Designing a nanobody against a Monosporascus heterokaryon incompatibility domain-containing protein

Target sequence: MPQGFQHVPLKLDRGIRVLDLLPSRKRGAPLQCKTREVRLGGRKVRYEALSYVWGARTGDCPIVCNDQELLVTPSCRDALIQLRRSFRIRTLWIDAICIDQSDSGAPERNEQVMLMGLIYHNATRVWKIISMLTKAGRSS

Starting nanobody sequence: QVQLVESGGGLVQAEGSLRLSCLVSGDYFEFYLMGWYRQAPGKQREFVARINYEGTTKYADSVRGRFTISKDNSKKTLYLQMGSLQPEDTAVYYCRLVSYYAYWGQGTQVTVSS

A model of the two together, with the target as the first chain:
């Protein structure tokens, strides 16, 4: 098994991780992203949030995050491909990535779950993921 | 489609050196996150080294200072230079890369004798 993905722990009061999705002019180039900690509600903190139906916490589709392999669902990967810009970073919040899903991360995760309403409220935009293609459970 | 062809394994005496190569047939070689893993008999496959698209490297603590990962974008080849080899380094070594899919090579055996 490849080495598991590990986050750097959050340090700030009301800190959250945001995901910088790196641009690519080459449509077929692999997805690259990096996380950073920001203070929720802080000055000049801007991000877009992804909202999707919860499924398995991990998938079998790899992406590169913080120079580590991170497995995501096909719907998450497809959303990232669609949202990636040609020349500019897109800053995102995605619970499956930005919240530490590890067993050792449970205290931090509990705090982040309590903040989720505020995280979505403070996003500049919320993208609803309906690329499951089944349309069952579609959100409007 | 991406294919990985590993070479360079073999039998070597302790304190010796080997260089592993992994030839990659992918269109986006320079952008891949690539690495080497190894699996000793009766053990789980473990991380050895990786290199990102900018050339930044990371090593497992057990090999730091003895192994060097590098790549040649023009030859689409990933390398692992292994020095100061010890019997504990005996394993099948696998090339791995990450794109939209993760790929493993077939592995190459490295055996370090005392």
């Amino acid at each position: 098994m490849p080495q598991g993905f590990q986050h750097v722990p959050l340090k700030l009061d009301r800190g959250i991780r945001v995901l910088d999705l790196l641009p690519s002019r080459k449509r077929g180039a692999p997805l690259q992203c990096k996380t950073r900690e920001v203070r929720l509600g802080g000055r000049k903190v801007r991000y877009e949030a992804l909202s999707y139906v919860w499924g398995a916490r991990t998938g079998d589709c790899p992406i590169v995050c913080n120079d580590q392999e991170l497995l995501v669902t096909p719907s998450c990967r497809d959303a990232l491909i669609q949202l990636r810009r040609s020349f500019r970073i897109r800053t995102l919040w995605i619970d499956a990535i930005c919240i530490d899903q590890s067993d050792s991360g449970a205290p931090e995760r509990n705090e982040q779950v309590m903040l989720m309403g505020l995280i979505y409220h403070n996003a500049t935009r919320v993208w609803k993921i309906i690329s499951m293609l089944t349309k069952a459970g579609r959100s409007s | 489609q991406v294919q990985l062809v590993e070479s360079g394994g073999g039998l070597v005496q302790a304190e010796g050196s080997l260089r592993l190569s992994c030839l990659v047939s992918g269109d986006y070689f320079e952008f891949y996150l690539m690495g080497w893993y190894r699996q000793a008999p009766g053990k789980q496959r473990e991380f050895v080294a990786r290199i990102n698209y900018e050339g930044t490297t990371k090593y497992a603590d057990s090999v730091r200072g003895r192994f060097t990962i590098s790549k040649d974008n023009s030859k689409k080849t990933l390398y692992l230079q292994m020095g100061s080899l010890q019997p504990e380094d005996t394993a099948v070594y696998y090339c791995r890369l990450v794109s939209y899919y993760a790929y493993w090579g077939q592995g190459t055996q490295v055996t370090v004798s005392s």

The site has two main parts. The target's Lys26 to Leu31 loop meets the binder's CDR1 and CDR3 loops, while the Pro62 to Glu69 stretch, mostly strand with Asp67 in a connecting loop, meets all three CDRs. Numbering is sequential along each chain and follows no antibody scheme.

The structures and binding outcomes here are computed predictions, with no experimental measurements behind them. Each candidate adds mutations to the best design so far, the incumbent, and is compared with it.

Candidate 1. Applied to the starting binder, L33I and R50I are predicted to be detrimental to binding. The binder's Leu33, in CDR1, rests against target Val64 and Gln68, and its Arg50, in CDR2, hydrogen-bonds to the backbone of target Asp67. An isoleucine side chain cannot donate that bond, which may explain the loss, although the mutant cannot be placed reliably on the target. The starting design stays.

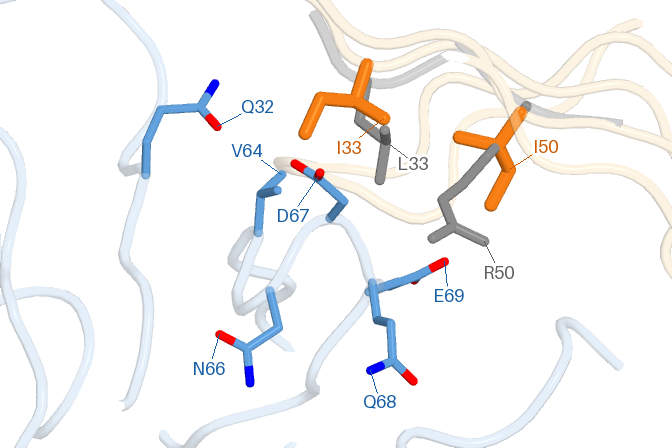
L33I and R50I overlaid on the incumbent's pose, with old side chains gray, new ones orange, and target residues including Val64, Asp67 and Gln68 blue. Dashes in these pictures mark polar contacts in a single prediction; the discussion ignores those that don't recur across predictions.

Candidate 2. The short version for F31D with Y100W: likely worse binding. Binder Phe31, in CDR1, lies against target Lys26 and Pro30. Binder Tyr100, in CDR3, hydrogen-bonds to target Arg84 and the backbone of Arg27 and Ala29. No dependable pose emerges, but a charge beside proline or a bulkier ring against the loop could each fit poorly.

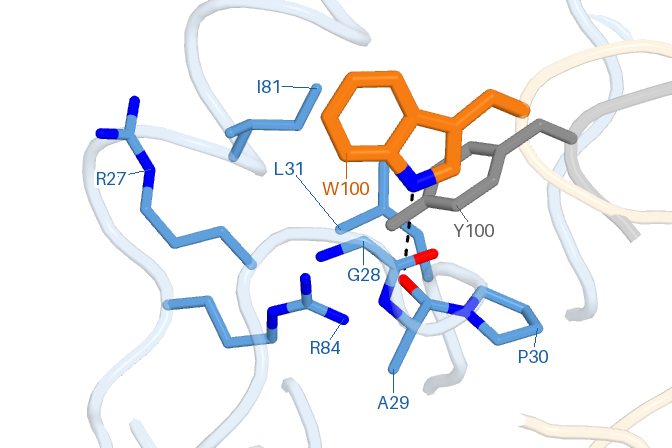
Y100W beside target Arg27 to Leu31, Ile81 and Arg84.

Candidate 3. With L33N and N52K, the binder is expected to bind much less tightly. Asparagine puts a polar group where leucine covers target Val64, and lysine replaces the CDR2 asparagine that hydrogen-bonds to target Asp67. The new geometry is uncertain, but offering a positive charge near that aspartate does not rescue the pair.

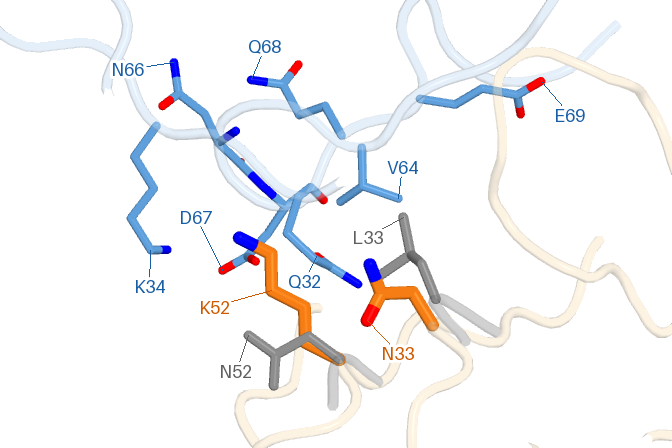
L33N and N52K overlaid on the incumbent's pose, near target Val64, Asp67 and Gln68.

Candidate 4. From what the model says, F31M with Y100Q likely enhances binding. Binder Met31 sits against target Ala29 and Pro30. Binder Gln100 gives up tyrosine's reach to target Ile81 and Arg84 but hydrogen-bonds to the backbone of Arg27, Gly28 and Ala29, while binder Ser99 gains contact with Pro30. Slim, flexible side chains may follow this loop better than rings do. Both mutations enter the new incumbent.

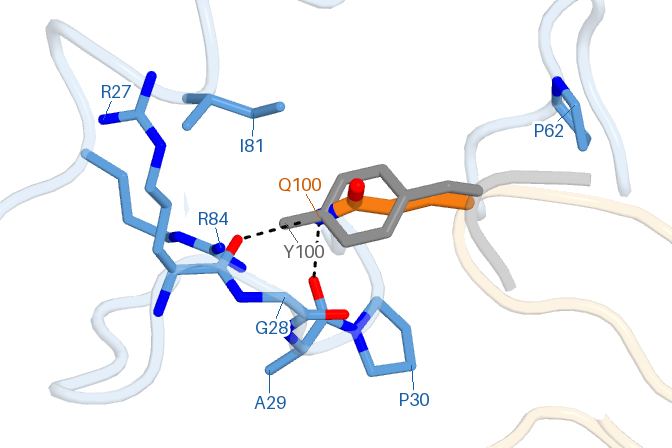
Y100Q with target Arg27 to Pro30, Ile81 and Arg84.

Candidate 5. Carrying Y101H and A102L in CDR3, the binder is predicted to improve on the incumbent. Binder Ala102 only grazes target Pro62 and Glu69, whereas leucine packs against both. Position 101 stays marginal, and binder Val98 and Ser99 lose some packing. Leucine's longer nonpolar reach is a plausible cause, though the mutations are not tested apart. Both are carried forward.

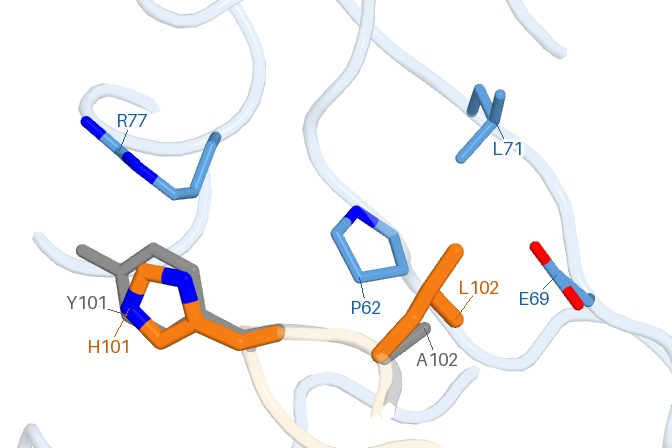
A102L and Y101H near target Pro62, Glu69, Leu71 and Arg77.

Candidate 6. R50Y and K58D, both in CDR2, are predicted to be strongly detrimental to binding. The first replaces the arginine bonded to the backbone of target Asp67, and the second reverses a charge that merely brushes target Gln3. The pose is unresolved, but a more negative CDR2 would plausibly be a poor partner for Asp67.

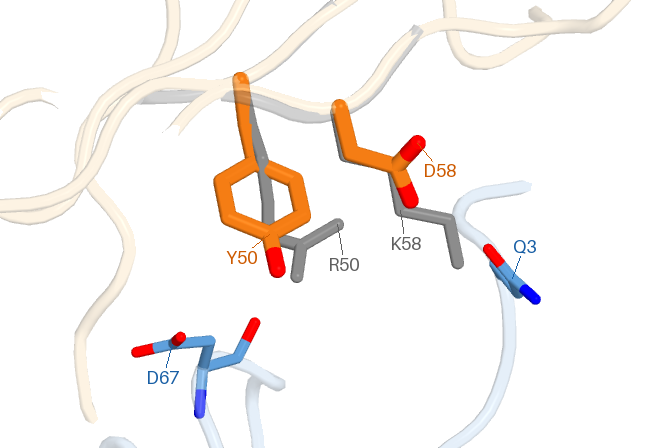
R50Y and K58D overlaid on the incumbent's pose, with target Gln3 and Asp67.

Candidate 7. With Y32I and R96N, the binder is expected to bind far less tightly. In the incumbent, CDR1's Tyr32 leans on target Pro30, and CDR3's Arg96 forms a salt bridge with target Glu69. Neutral asparagine cannot keep that bridge, and isoleucine offers proline no flat ring. Either loss could matter, and there is no trustworthy pose to consult.

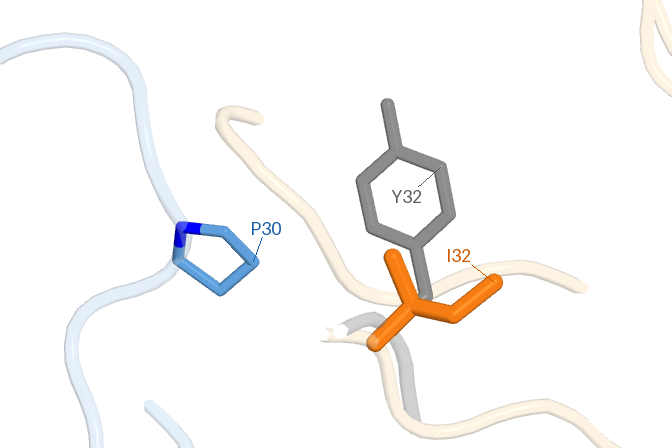
Y32I overlaid on the incumbent's pose, beside target Pro30.

Candidate 8. According to the model, R50K with H101Q likely enhances binding. Binder Lys50 keeps the positive charge and the hydrogen bond to the backbone of target Asp67, without arginine's packing. Binder Gln101, like histidine, hardly reaches target Pro62. Contact with target Glu69 shifts from binder Leu102 to Val98, and framework Tyr37 leaves target Pro2. These changes do not clearly explain the gain. This candidate becomes the incumbent.

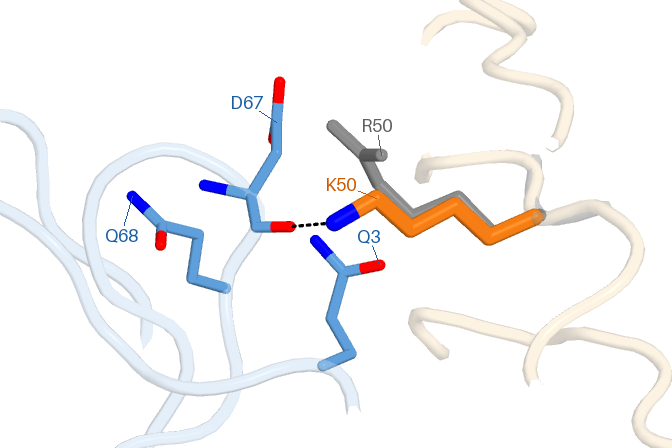
R50K with target Gln3, Asp67 and Gln68.

Candidate 9. Carrying M31V and L33R, the binder is predicted to be greatly impaired in binding. The incumbent's Met31 touches target Ala29 and Pro30 and makes a backbone hydrogen bond to Gln32, while its Leu33 nestles against target Val64, Asp67 and Gln68. Valine may be too short, and arginine too long and polar, though the mutant finds no convincing placement.

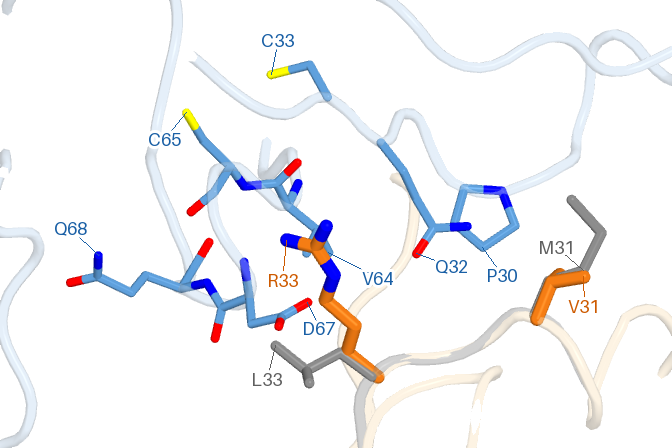
L33R and M31V overlaid on the incumbent's pose, near target Pro30, Gln32, Val64 and Asp67.

Candidate 10. The short version for K58N with R96Y: likely much worse binding. Binder Lys58 has no lasting contact with the target, whereas Arg96 both packs against target Glu69 and pairs with its charge. Suspicion therefore falls on the loss of the salt bridge, although the mutant's own contacts are uncertain.

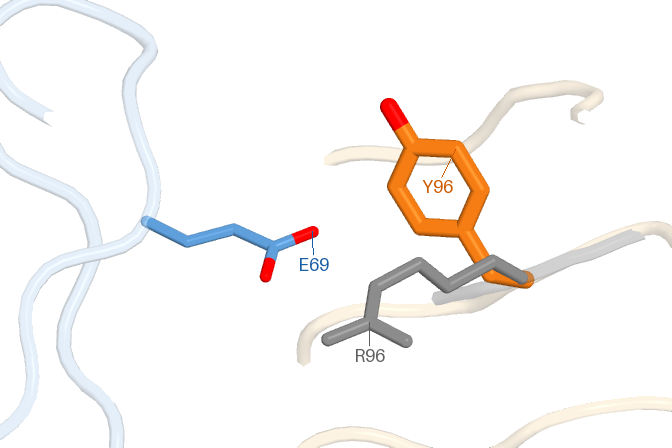
R96Y overlaid on the incumbent's pose, beside target Glu69.

Candidate 11. Applied to the incumbent, Y53S and L102Y are predicted to be detrimental to binding. Binder Tyr102 keeps target Pro62, reaches Leu71 and hydrogen-bonds to Glu69. In CDR2, Ser53 trades packing against target Leu22 for a hydrogen bond to Gln32. However, binder Lys50 loses its bond to target Asp67, and binder Asn52 and Leu33 lose packing against Asp67 and Gln68, respectively. The local gains seem to be outweighed by this loosening.

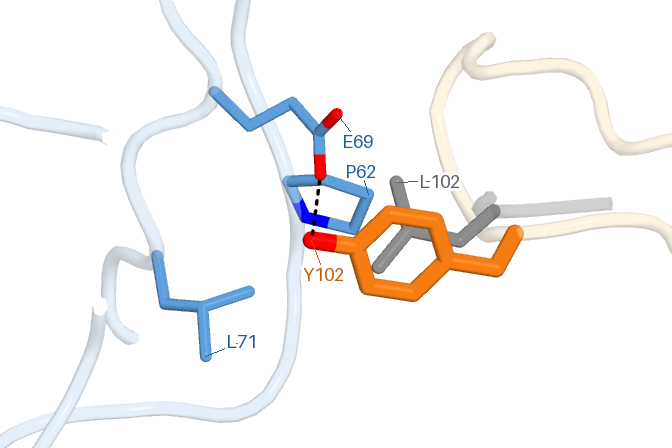
L102Y with target Pro62, Glu69 and Leu71.

Candidate 12. In short, R96Y with L102Y likely means far worse binding. Binder Tyr102 again hydrogen-bonds to target Glu69, but Tyr96 scarcely meets that residue and the salt bridge is gone. Binder Lys50 and Asn52 lose their hydrogen bonds to target Asp67, which now lies near the like charge of binder Glu54. Read alongside candidates 10 and 11, this suggests that Arg96 is important.

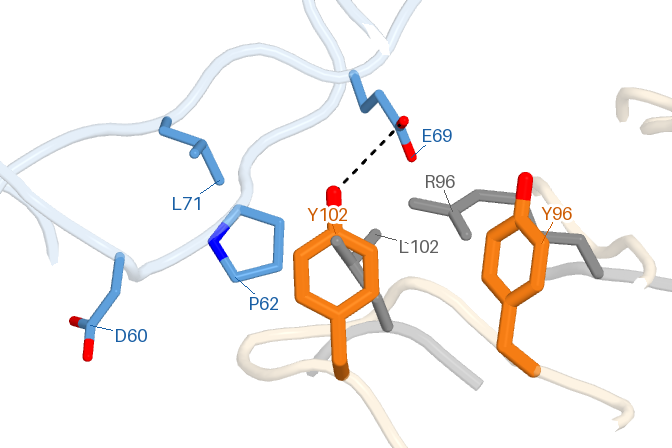
L102Y and R96Y with target Asp60, Pro62, Glu69 and Leu71.

Candidate 13. With Y28M and K58N, the binder is expected to bind about as tightly as before. In CDR1, Met28 retains tyrosine's contacts with target Lys26, Gly28 and Ala29, but not Pro30. Binder position 58 still has no stable partner. Both changes appear tolerated, which further implicates R96Y in candidate 10. Neither is carried forward.

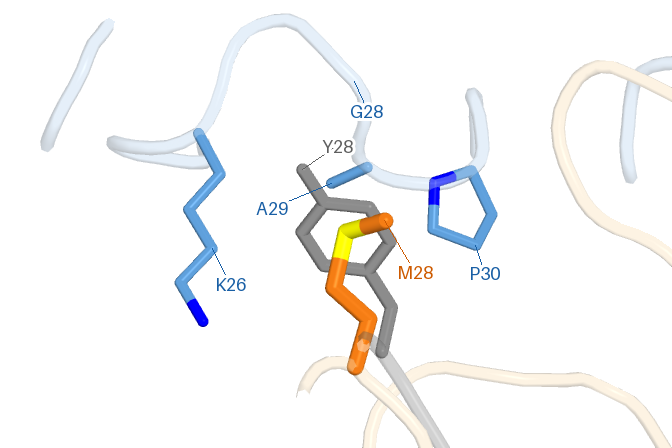
Y28M beside target Lys26, Gly28, Ala29 and Pro30.

Candidate 14. From what the model says, S99T with Q101T likely diminishes binding. These CDR3 positions only skim the target before and after, yet neighboring binder Leu102 loses its packing against target Pro62. Threonine branches close to the backbone, so the pair may act indirectly by reshaping the loop.

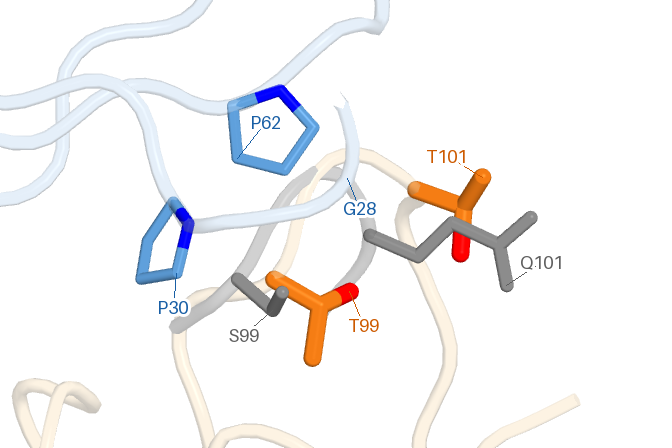
S99T and Q101T near target Gly28, Pro30 and Pro62.

Candidate 15. Carrying Y32F and L102Q, the binder is predicted to be severely impaired relative to the incumbent. Phenylalanine keeps the ring that meets target Pro30 but drops its hydroxyl, and glutamine replaces the nonpolar partner of target Pro62 with an amide. The second is the larger chemical change, but without a reliable pose or a separate test the cause remains open.

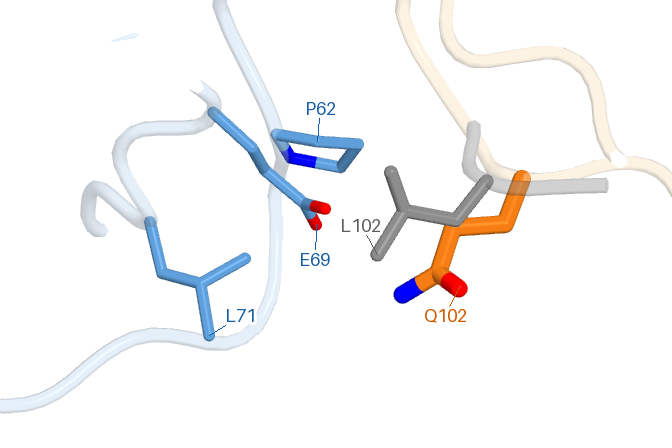
L102Q with target Pro62, Glu69 and Leu71.

Candidate 16. Applied to this binder, Q101L and L102K are predicted to be highly detrimental to binding. Leucine goes to a position that has little contact, while a charged side chain replaces the leucine against target Pro62. The arrangement is again uncertain, but the result fits a preference for an aliphatic residue at binder position 102.

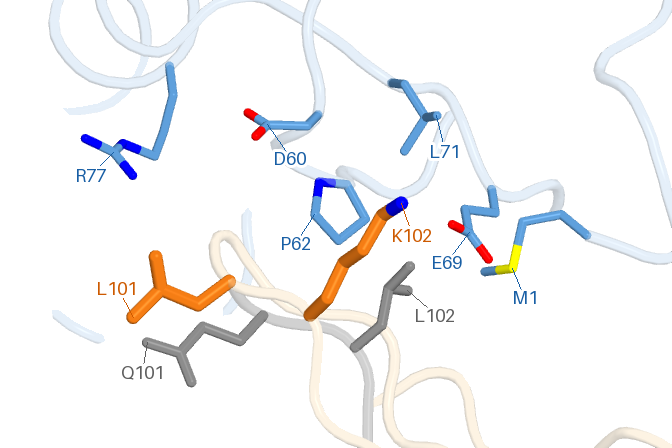
L102K and Q101L near target Asp60, Pro62, Glu69 and Leu71.

The best design overall is candidate 8. It differs from the start by F31M, R50K, Y100Q, Y101Q and A102L and is predicted to bind far better, with moderate confidence in the modelled interface.

Final sequence: QVQLVESGGGLVQAEGSLRLSCLVSGDYFEMYLMGWYRQAPGKQREFVAKINYEGTTKYADSVRGRFTISKDNSKKTLYLQMGSLQPEDTAVYYCRLVSQQLYWGQGTQVTVSS

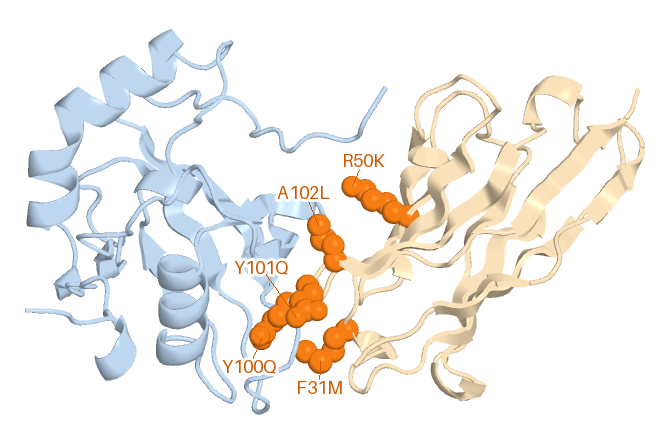
The whole final complex, with the target pale blue, the binder pale orange and side chains that differ from the start as orange spheres.

What does this target want from a binder? Along its Lys26 to Pro30 loop, the predictions favor flexible, nonpolar Met31 together with Gln100, whose amide can bond to the target's backbone. Binder Tyr32 and Tyr28 add packing, and methionine appears acceptable at 28. Around target Asp67, they favor a positively charged hydrogen-bond donor at binder position 50, lysine in the best design, supported by Asn52. Along the strands, they favor binder Leu33 and Val98 against target Val64, binder Leu102 against target Pro62, and the salt bridge from binder Arg96 to target Glu69.

The predictions argue against removing that bridge, dropping the charge at binder position 50, placing polar or charged residues at 33 or 102, or gaining contacts at the expense of those around target Asp67. Binder position 58 seems to accept asparagine, but lightly touching CDR3 positions are not automatically free to change. Because every candidate carries paired mutations, these preferences for individual positions remain inferences.